Q: What is the target, and where is the site?

A: It is a 4-carboxymuconolactone decarboxylase from Flavobacteriaceae, or one domain of it. The site is mostly helical, with a short loop and the C-terminal tail. All structures and binding effects here are predicted rather than measured.

Q: Here is the target sequence: MVGEDTFDRGMYVRRTVLGDAHVDRANGNKNEFNTDFQEFISHYAWGEIWTRPGLPKHSRSLITLAMLIPLNKKAEFKMHVKAAFNNGVTKDEIKEVILQSGIYCGLPAANDAMHSAEEVFTDLGIEY

And the starting antibody Fv, numbered sequentially along each chain: VH: QVQLVQSGAEVKETGESLNISCKVSGNKSNHFAVSWVRQMPGNGLEWMGRIRVADSEANYRPSFQGHVTISADKSTSTAYLQWRSLKASDTAMYYCARLIIKQNKEERENIRIMIWGQGTMVTVSS VL: EIVMTQSPLTLPVTPGAPASISCRSSQSVELLPGINELDWYLQKPGQSPQLLIYLASKRASGVPDRFSGSGSGTDFTLKISRVEAEDVGVYYCMQNLDGWDFGQGTRLEIK

Structure prediction before any mutation:
């Protein structure tokens, strides 16, 4: 299941989705204690899941945004908003995800997600 | 039509302060960001940082942090690049630039446009 | 920060001949599979930079089709199929993942 090619592909996708600064900090913090965990993240999270054909990248982006809202992961959420646009997600679809999250994840988290999305729109020059 | 118009060329001495500006026109709102880019004589382009005009939140390239100040005035849609004490090494052309992404919802496609100011030449003599 | 390395740094070209400029990044600039946040800019003499190519391969509005971009991950190429006199200037690649990092520039010269 897991091999050298899968690991390298996982590192490639991880940098693409999370950004190089995040990946570099994780790799630079490797030691005997956490090596197995870092390899697990690269092989399973990025190498296997994001490359699976069962859902289009558009759907995976919407799902990822929805899961990140209640986790209070502002930096990761903003990165995935940017990534979602390159996967054909529209700002209106991001609004729908945030509205849906207000019902099931709570309004404080949805409000933070709305502000975070607006920061990304502003930075990218997307009118809202 | 969005336009970025920069303040005029500056000739200064080492140790002087300086504030150069980038006025953005043609916007529907103040919800945009402006980047500053340095080009030293005979050299390439260097991103210095970016500011969101509406809330004045600035992000800097680490090598520029603490050396310049990026600010904005949302009432005039103007971004600023400021030095408290100029060095000879600050001699450069300074550009402001802005990314615009337009979404085509029907085709799920984005069109990217980069708008640049005309540049402000800053010359610092010892 | 991502180091962007261009080659060659100076590129003399006979009018009408093809030209090729390479850009290599120290880290992948692929945001998602198949989506590379890599731009190409041209700065003509005395002018501000202008966008030529974005997302590695998409031509900006008004850019002639003799310009094309390709590549993925860490290795990218800008090609000009037939160089014209108006193509003179400095070409920069730029990563647009987080902040901007420019290459050193490639000066395209006629002859």
């Amino acid at each position: 299941m897991v091999g050298e090619d899968t690991f390298d592909r996982g590192m490639y996708v991880r940098r693409t989705v999370l950004g190089d600064a995040h990946v570099d900090r994780a790799n630079g913090n490797k030691n005997e204690f956490n090596t197995d965990f870092q390899e697990f993240i690269s092989h399973y999270a990025w190498g296997e899941i994001w490359t699976r054909p069962g859902l289009p990248k558009h759907s995976r982006s919407l799902i990822t945004l929805a899961m990140l809202i209640p986790l209070n992961k502002k930096a990761e959420f903003k990165m995935h908003v940017k990534a979602a646009f390159n996967n054909g997600v529209t700002k209106d679809e991001i609004k729908e995800v945030i509205l849906q999250s207000g019902i099931y994840c709570g309004l404080p988290a949805a409000n933070d997600a709305m502000h975070s999305a607006e920061e990304v729109f502003t930075d990218l020059g997307i009118e809202y | 039509q969005v336009q970025l118009v920069q303040s005029g060329a500056e000739v200064k001495e080492t140790g002087e302060s300086l504030n150069i500006s980038c006025k953005v026109s043609g916007n529907k709102s103040n919800h945009f960001a402006v980047s500053w880019v340095r080009q030293m004589p005979g050299n390439g382009l260097e991103w210095m940082g970016r500011i969101r005009v509406a809330d004045s939140e600035a992000n800097y390239r680490p090598s520029f942090q603490g050396h310049v100040t990026i600010s904005a005035d949302k009432s005039t849609s103007t971004a600023y690049l400021q030095w408290r004490s100029l060095k000879a090494s600050d001699t450069a052309m300074y550009y402001c630039a802005r990314l615009i992404i337009k979404q085509n919802k029907e085709e799920r496609e984005n069109i990217r446009i980069m708008i640049w100011g005309q540049g402000t030449m800053v010359t610092v003599s010892s | 920060e991502i180091v962007m390395t261009q080659s060659p740094l100076t590129l003399p070209v006979t009018p009408g001949a093809p030209a090729s400029i390479s850009c290599r990044s120290s880290q992948s600039v692929e945001l998602l599979p198949g989506i590379n946040e890599l731009d190409w800019y041209l700065q003509k003499p005395g002018q501000s930079p202008q966008l030529l190519i974005y997302l590695a391969s998409k031509r900006a509005s008004g850019v002639p089709d003799r310009f094309s971009g390709s590549g993925s991950g860490t290795d990218f190429t800008l090609k000009i199929s037939r160089v014209e006199a108006e193509d003179v200037g400095v070409y920069y690649c730029m990563q647009n993942l987080d902040g901007w990092d420019f290459g050193q520039g490639t000066r395209l010269e006629i002859k």

How do they meet?

A: Binder residues carry VH or VL; unprefixed residues are the target's. VH covers the stretches F85 to E93 and E119 to Y128, while VL lies around K82, N86 and the N-terminal region. Each mutant builds on the best design so far, the incumbent.

Q: Does VH Q103E/VL N96D improve binding?

A: Yes, predicted binding improves, making this the incumbent. In CDR-H3, VH E103 trades contacts with F85 and V89 for T90 packing and a K91 salt bridge. In CDR-L3, VL D96 keeps its backbone hydrogen bond to K82 and adds a salt bridge. Pairing acids with lysines plausibly helps, though the pose also shifts.

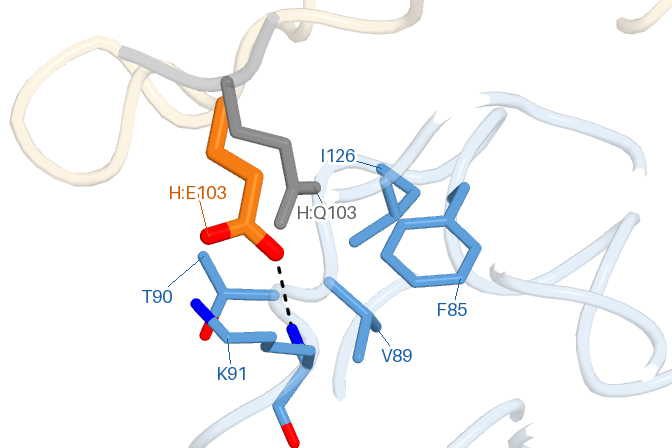
VH Q103E near target F85, T90 and K91, with the old side chain gray, the new orange and target residues blue. Dashes in these pictures mark polar contacts in a single prediction; the discussion ignores those that don't recur across predictions.

Q: Is VH I101F/E103F/N110F with VL L31F a weaker or stronger partner?

A: Far weaker, the prediction suggests, and no reliable pose emerges. The CDR-H3 mutations replace side chains that pack against L124 and I126, pair with K91 and hydrogen-bond to the F85 and V89 backbone. VL L31, in CDR-L1, lay against K82 and A83. The rings may simply not fit.

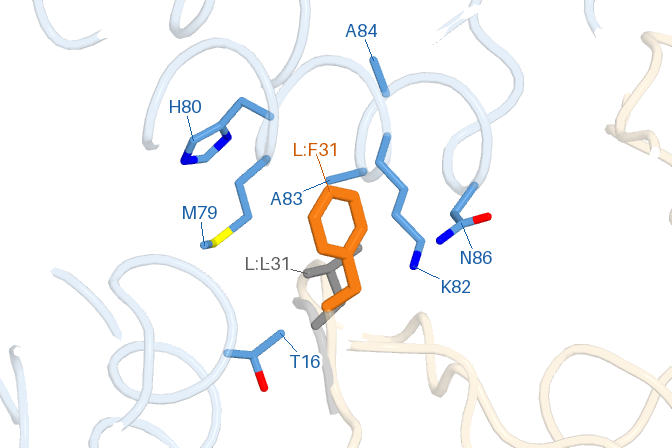
VL L31F overlaid on the earlier pose, near target K82 and A83.

Q: Is VH I101E/VL I35T a downgrade?

A: Yes, a predicted downgrade. VH E101 still touches L124 but loses I126, and the shifted pose breaks the K91 salt bridge. In CDR-L1, VL T35 retains N86 packing. A carboxylate probably suits the tail's greasy side chains poorly.

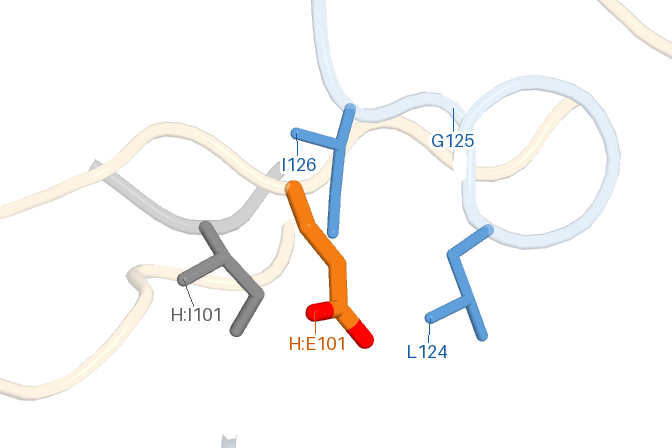
VH I101E beside target L124, G125 and I126.

Q: What is the expected affinity change for VH A33M/VL L97P?

A: A large decrease. In CDR-H1, VH M33 packs against D123 but gives up alanine's backbone bond with T122. VL P97 only grazes the target, and neighboring VL D96 loses both bonds to K82, perhaps because proline constrains the loop.

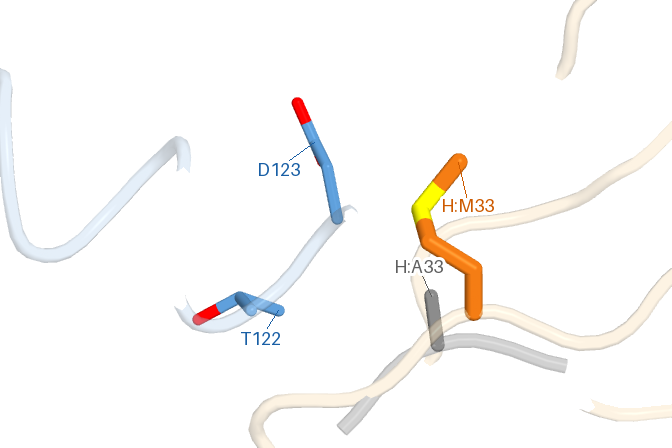
VH A33M beside target T122 and D123.

Q: Does VH L99K/I113T with VL E37L/D96N hold on more tightly?

A: Seemingly not; its modelled grip loosens sharply. VL L37 loses glutamate's hydrogen bond to N86, and VL N96 lets go of K82. In CDR-H3, VH K99 brings charge against hydrophobic L124, while VH 113 stays uninvolved. Several of these could hurt.

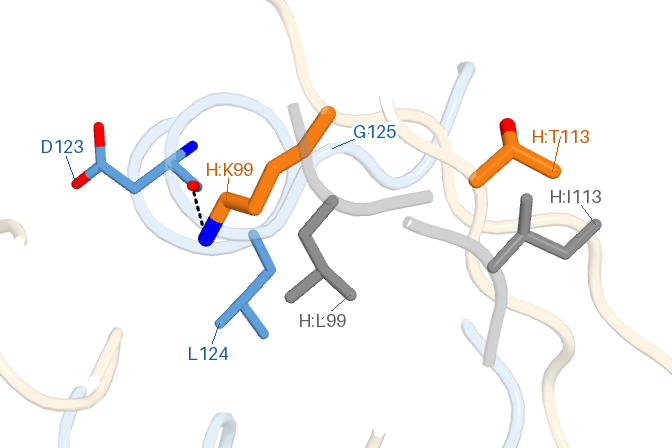
VH L99K/I113T near target D123, L124 and G125.

Q: Does VH R52Y/R108T/N110V with VL L97Y enhance affinity?

A: No, predicted affinity is greatly diminished. In CDR-H2, VH Y52 replaces the D123 salt bridge with a hydrogen bond. In CDR-H3, VH T108 no longer reaches H58, and VH V110 packs against F85 without asparagine's hydrogen bonds. VL Y97 remains peripheral. The pose shifts, possibly for want of polar anchors.

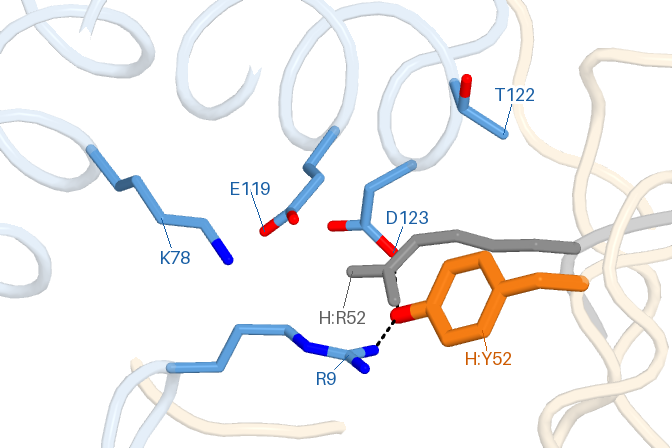
VH R52Y near target K78, T122 and D123.

Q: Is binding improved by VH E103K/VL P33R?

A: No, predicted binding declines steeply, without a trustworthy pose. VH K103 might repel K91, glutamate's former partner, and CDR-L1 loses the proline resting on W50 and T51.

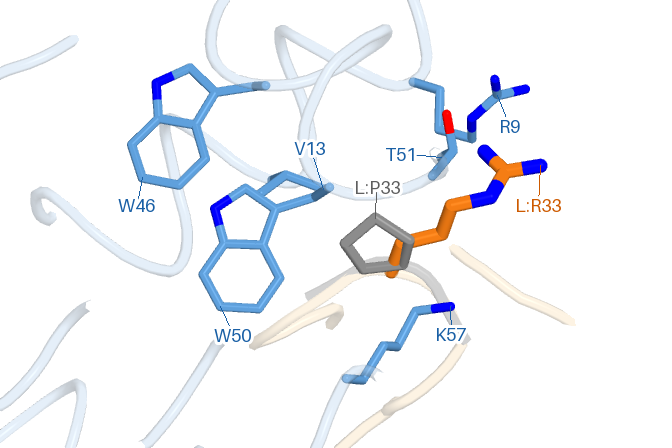
VL P33R overlaid on the earlier pose, near target W50 and T51.

Q: Is VH H31T/VL P33W weaker or stronger?

A: Weaker, by prediction. In CDR-H1, VH T31 still touches Y128 but loses histidine's hydrogen bond. VL W33 leaves W50 for K57 while keeping T51, so compact proline may fit better.

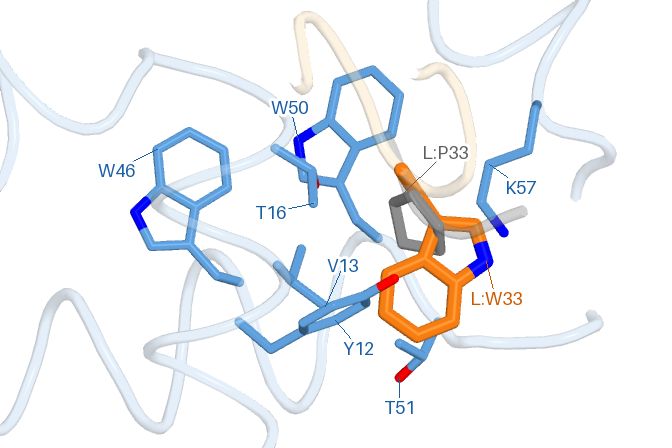
VL P33W near target W50, T51 and K57.

Q: Should VH S29G with VL P33R/I35L/L97I be considered a downgrade?

A: Yes, a large predicted one. The pose shifts, moving VL R33 from W50 and T51 to T16 and V17. VL L35 keeps N86, while VH G29 and VL I97 lose only glancing contacts. Displacement of CDR-L1 is a plausible cause.

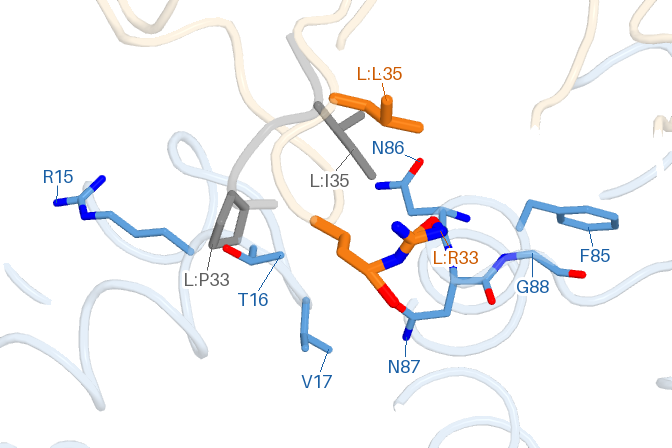
VL P33R/I35L near target T16, V17 and N86, with the old binder overlaid on the new pose.

Q: What affinity change is expected for VH H31T/E103D?

A: A large decrease. The Y128 hydrogen bond disappears again. VH D103 keeps T90 but loses both the salt bridge and the backbone hydrogen bond with K91, suggesting that reach matters beyond charge.

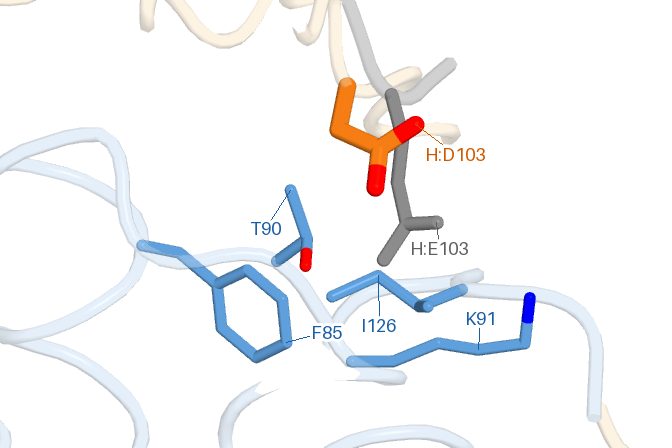
VH E103D beside target T90 and K91.

Q: Does VH S29L/A33R grip more tightly?

A: Seemingly not; the computed grip loosens. VH L29 merely brushes Y128 instead of E127. VH R33 gains a D123 salt bridge, but the T122 backbone bond goes, as does VL D96's salt bridge with K82. The new pairing apparently cannot compensate.

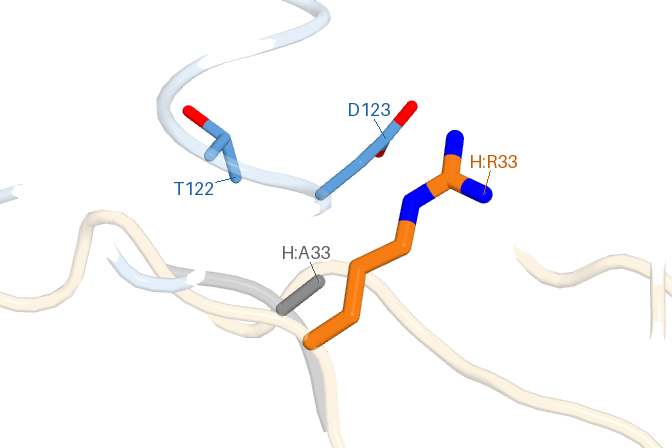
VH A33R beside target T122 and D123.

Q: Is affinity enhanced with VH R50Y/R108Y and VL S28P/V29G?

A: No, it is predicted to diminish. In CDR-H2, VH Y50 turns a faint D123 contact into a hydrogen bond, but VH Y108 touches H58 without arginine's hydrogen bond, and VH A33 releases T122. Those losses may outweigh the gain. Neither VL position contacts the target steadily, before or after.

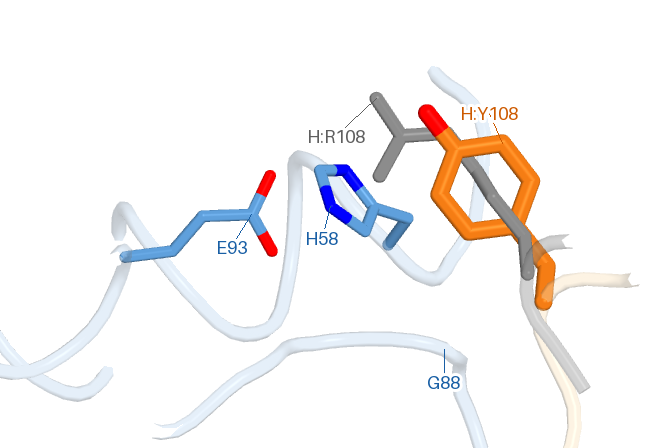
VH R108Y near target H58, G88 and E93.

Q: Does VH L99W/R108N improve on the incumbent?

A: No, modelled binding declines sharply. VH W99 packs against L124 as leucine did, while VH N108 seems too short for H58. The K82 salt bridge also breaks.

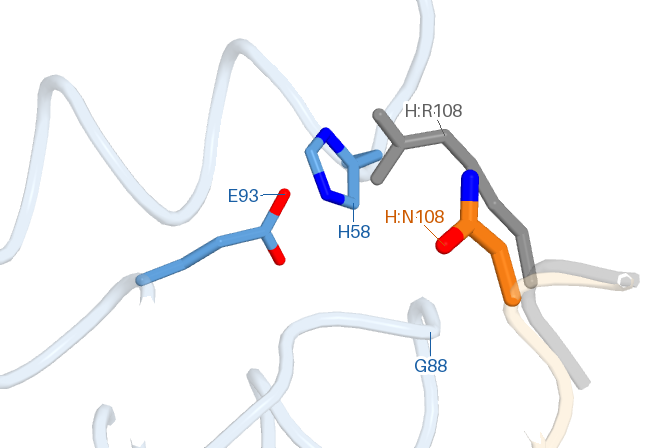
VH R108N near target H58, G88 and E93.

Q: Is VH N110L/VL S28W a weaker or stronger partner?

A: Weaker, it appears from the prediction. Previously uninvolved, VL 28 now packs against R9 and Y12. VH L110 touches F85 and N86 but cannot make asparagine's hydrogen bonds to the target backbone, and the T122 bond and K91 salt bridge vanish. Added packing seems insufficient repayment.

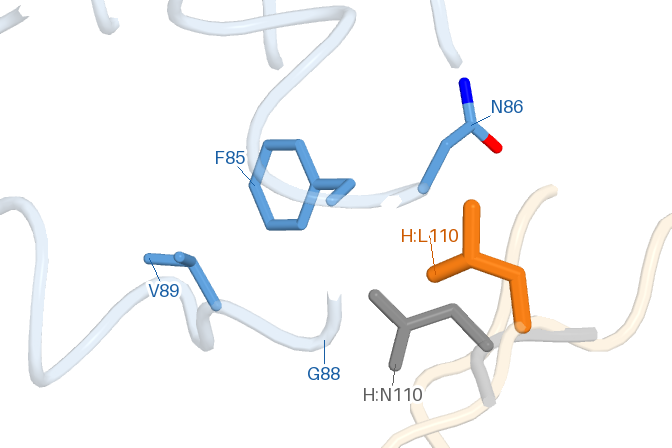
VH N110L near target F85, N86 and V89.

Q: Is VH D55K/I100M with VL L31V/E37Y a downgrade?

A: No, a predicted upgrade, and the new incumbent. Where glutamate only hydrogen-bonded to N86, VL Y37 also packs against K82 and N86 and bonds to the A83 backbone. VL V31 moves from K82 and A83 to M79. VH 55 stays uninvolved, and VH 100 still skims L124 and G125. The K91 salt bridge goes, but VH K105 pairs with D92. Tyrosine's ring and hydroxyl offer an attractive explanation, though no mutant isolates it.

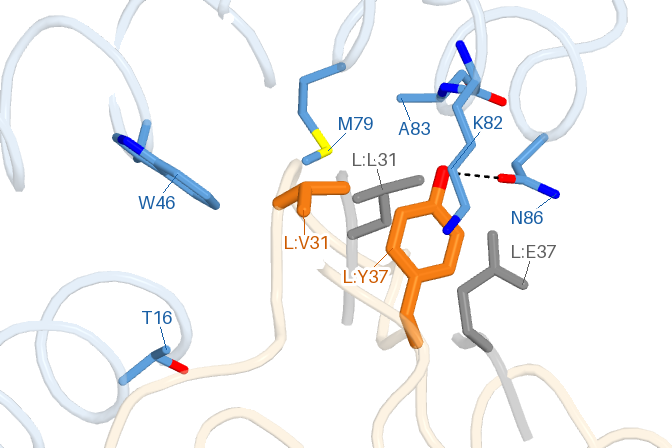
VL L31V/E37Y near target M79, K82, A83 and N86.

Q: Which design is best overall?

A: That one, carrying VH D55K/I100M/Q103E and VL L31V/E37Y/N96D. Its predicted binding is far better than the start's, with moderate confidence in the interface.

Its sequence is: VH: QVQLVQSGAEVKETGESLNISCKVSGNKSNHFAVSWVRQMPGNGLEWMGRIRVAKSEANYRPSFQGHVTISADKSTSTAYLQWRSLKASDTAMYYCARLMIKENKEERENIRIMIWGQGTMVTVSS VL: EIVMTQSPLTLPVTPGAPASISCRSSQSVEVLPGINYLDWYLQKPGQSPQLLIYLASKRASGVPDRFSGSGSGTDFTLKISRVEAEDVGVYYCMQDLDGWDFGQGTRLEIK

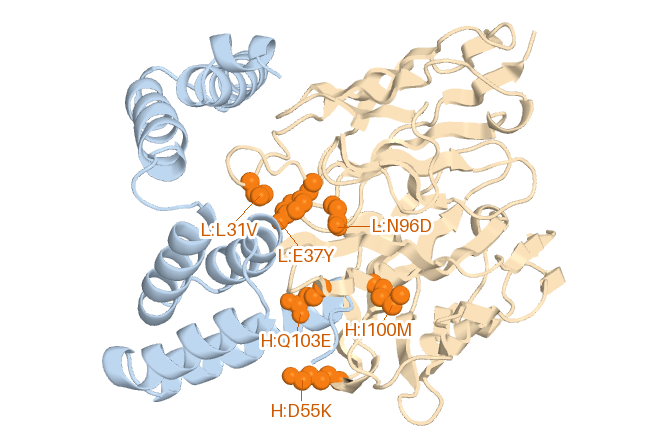
The final complex, with the target pale blue, the binder pale orange and side chains differing from the start as orange spheres.

Q: What does this target want from a binder?

A: Mutations came in groups, so individual preferences are inferences. Around K82 and N86, the predictions favor an acid at VL 96 and tyrosine at VL 37, with compact proline at VL 33 against W50.

Along the tail, they favor hydrophobic VH L99 and I101 against L124 and I126, small VH A33 beside T122, VH R52 pairing with D123, and VH H31 bonding to Y128. Elsewhere they favor long, polar VH R108 for H58 and E93, asparagine at VH 110, and glutamate at VH 103 reaching the K91 backbone, although its salt bridge appears dispensable.

They disfavor charge against the tail's hydrophobic residues, shortening or reversing the acid at VH 103, introducing many aromatic rings at once, and trading established hydrogen bonds for bulk.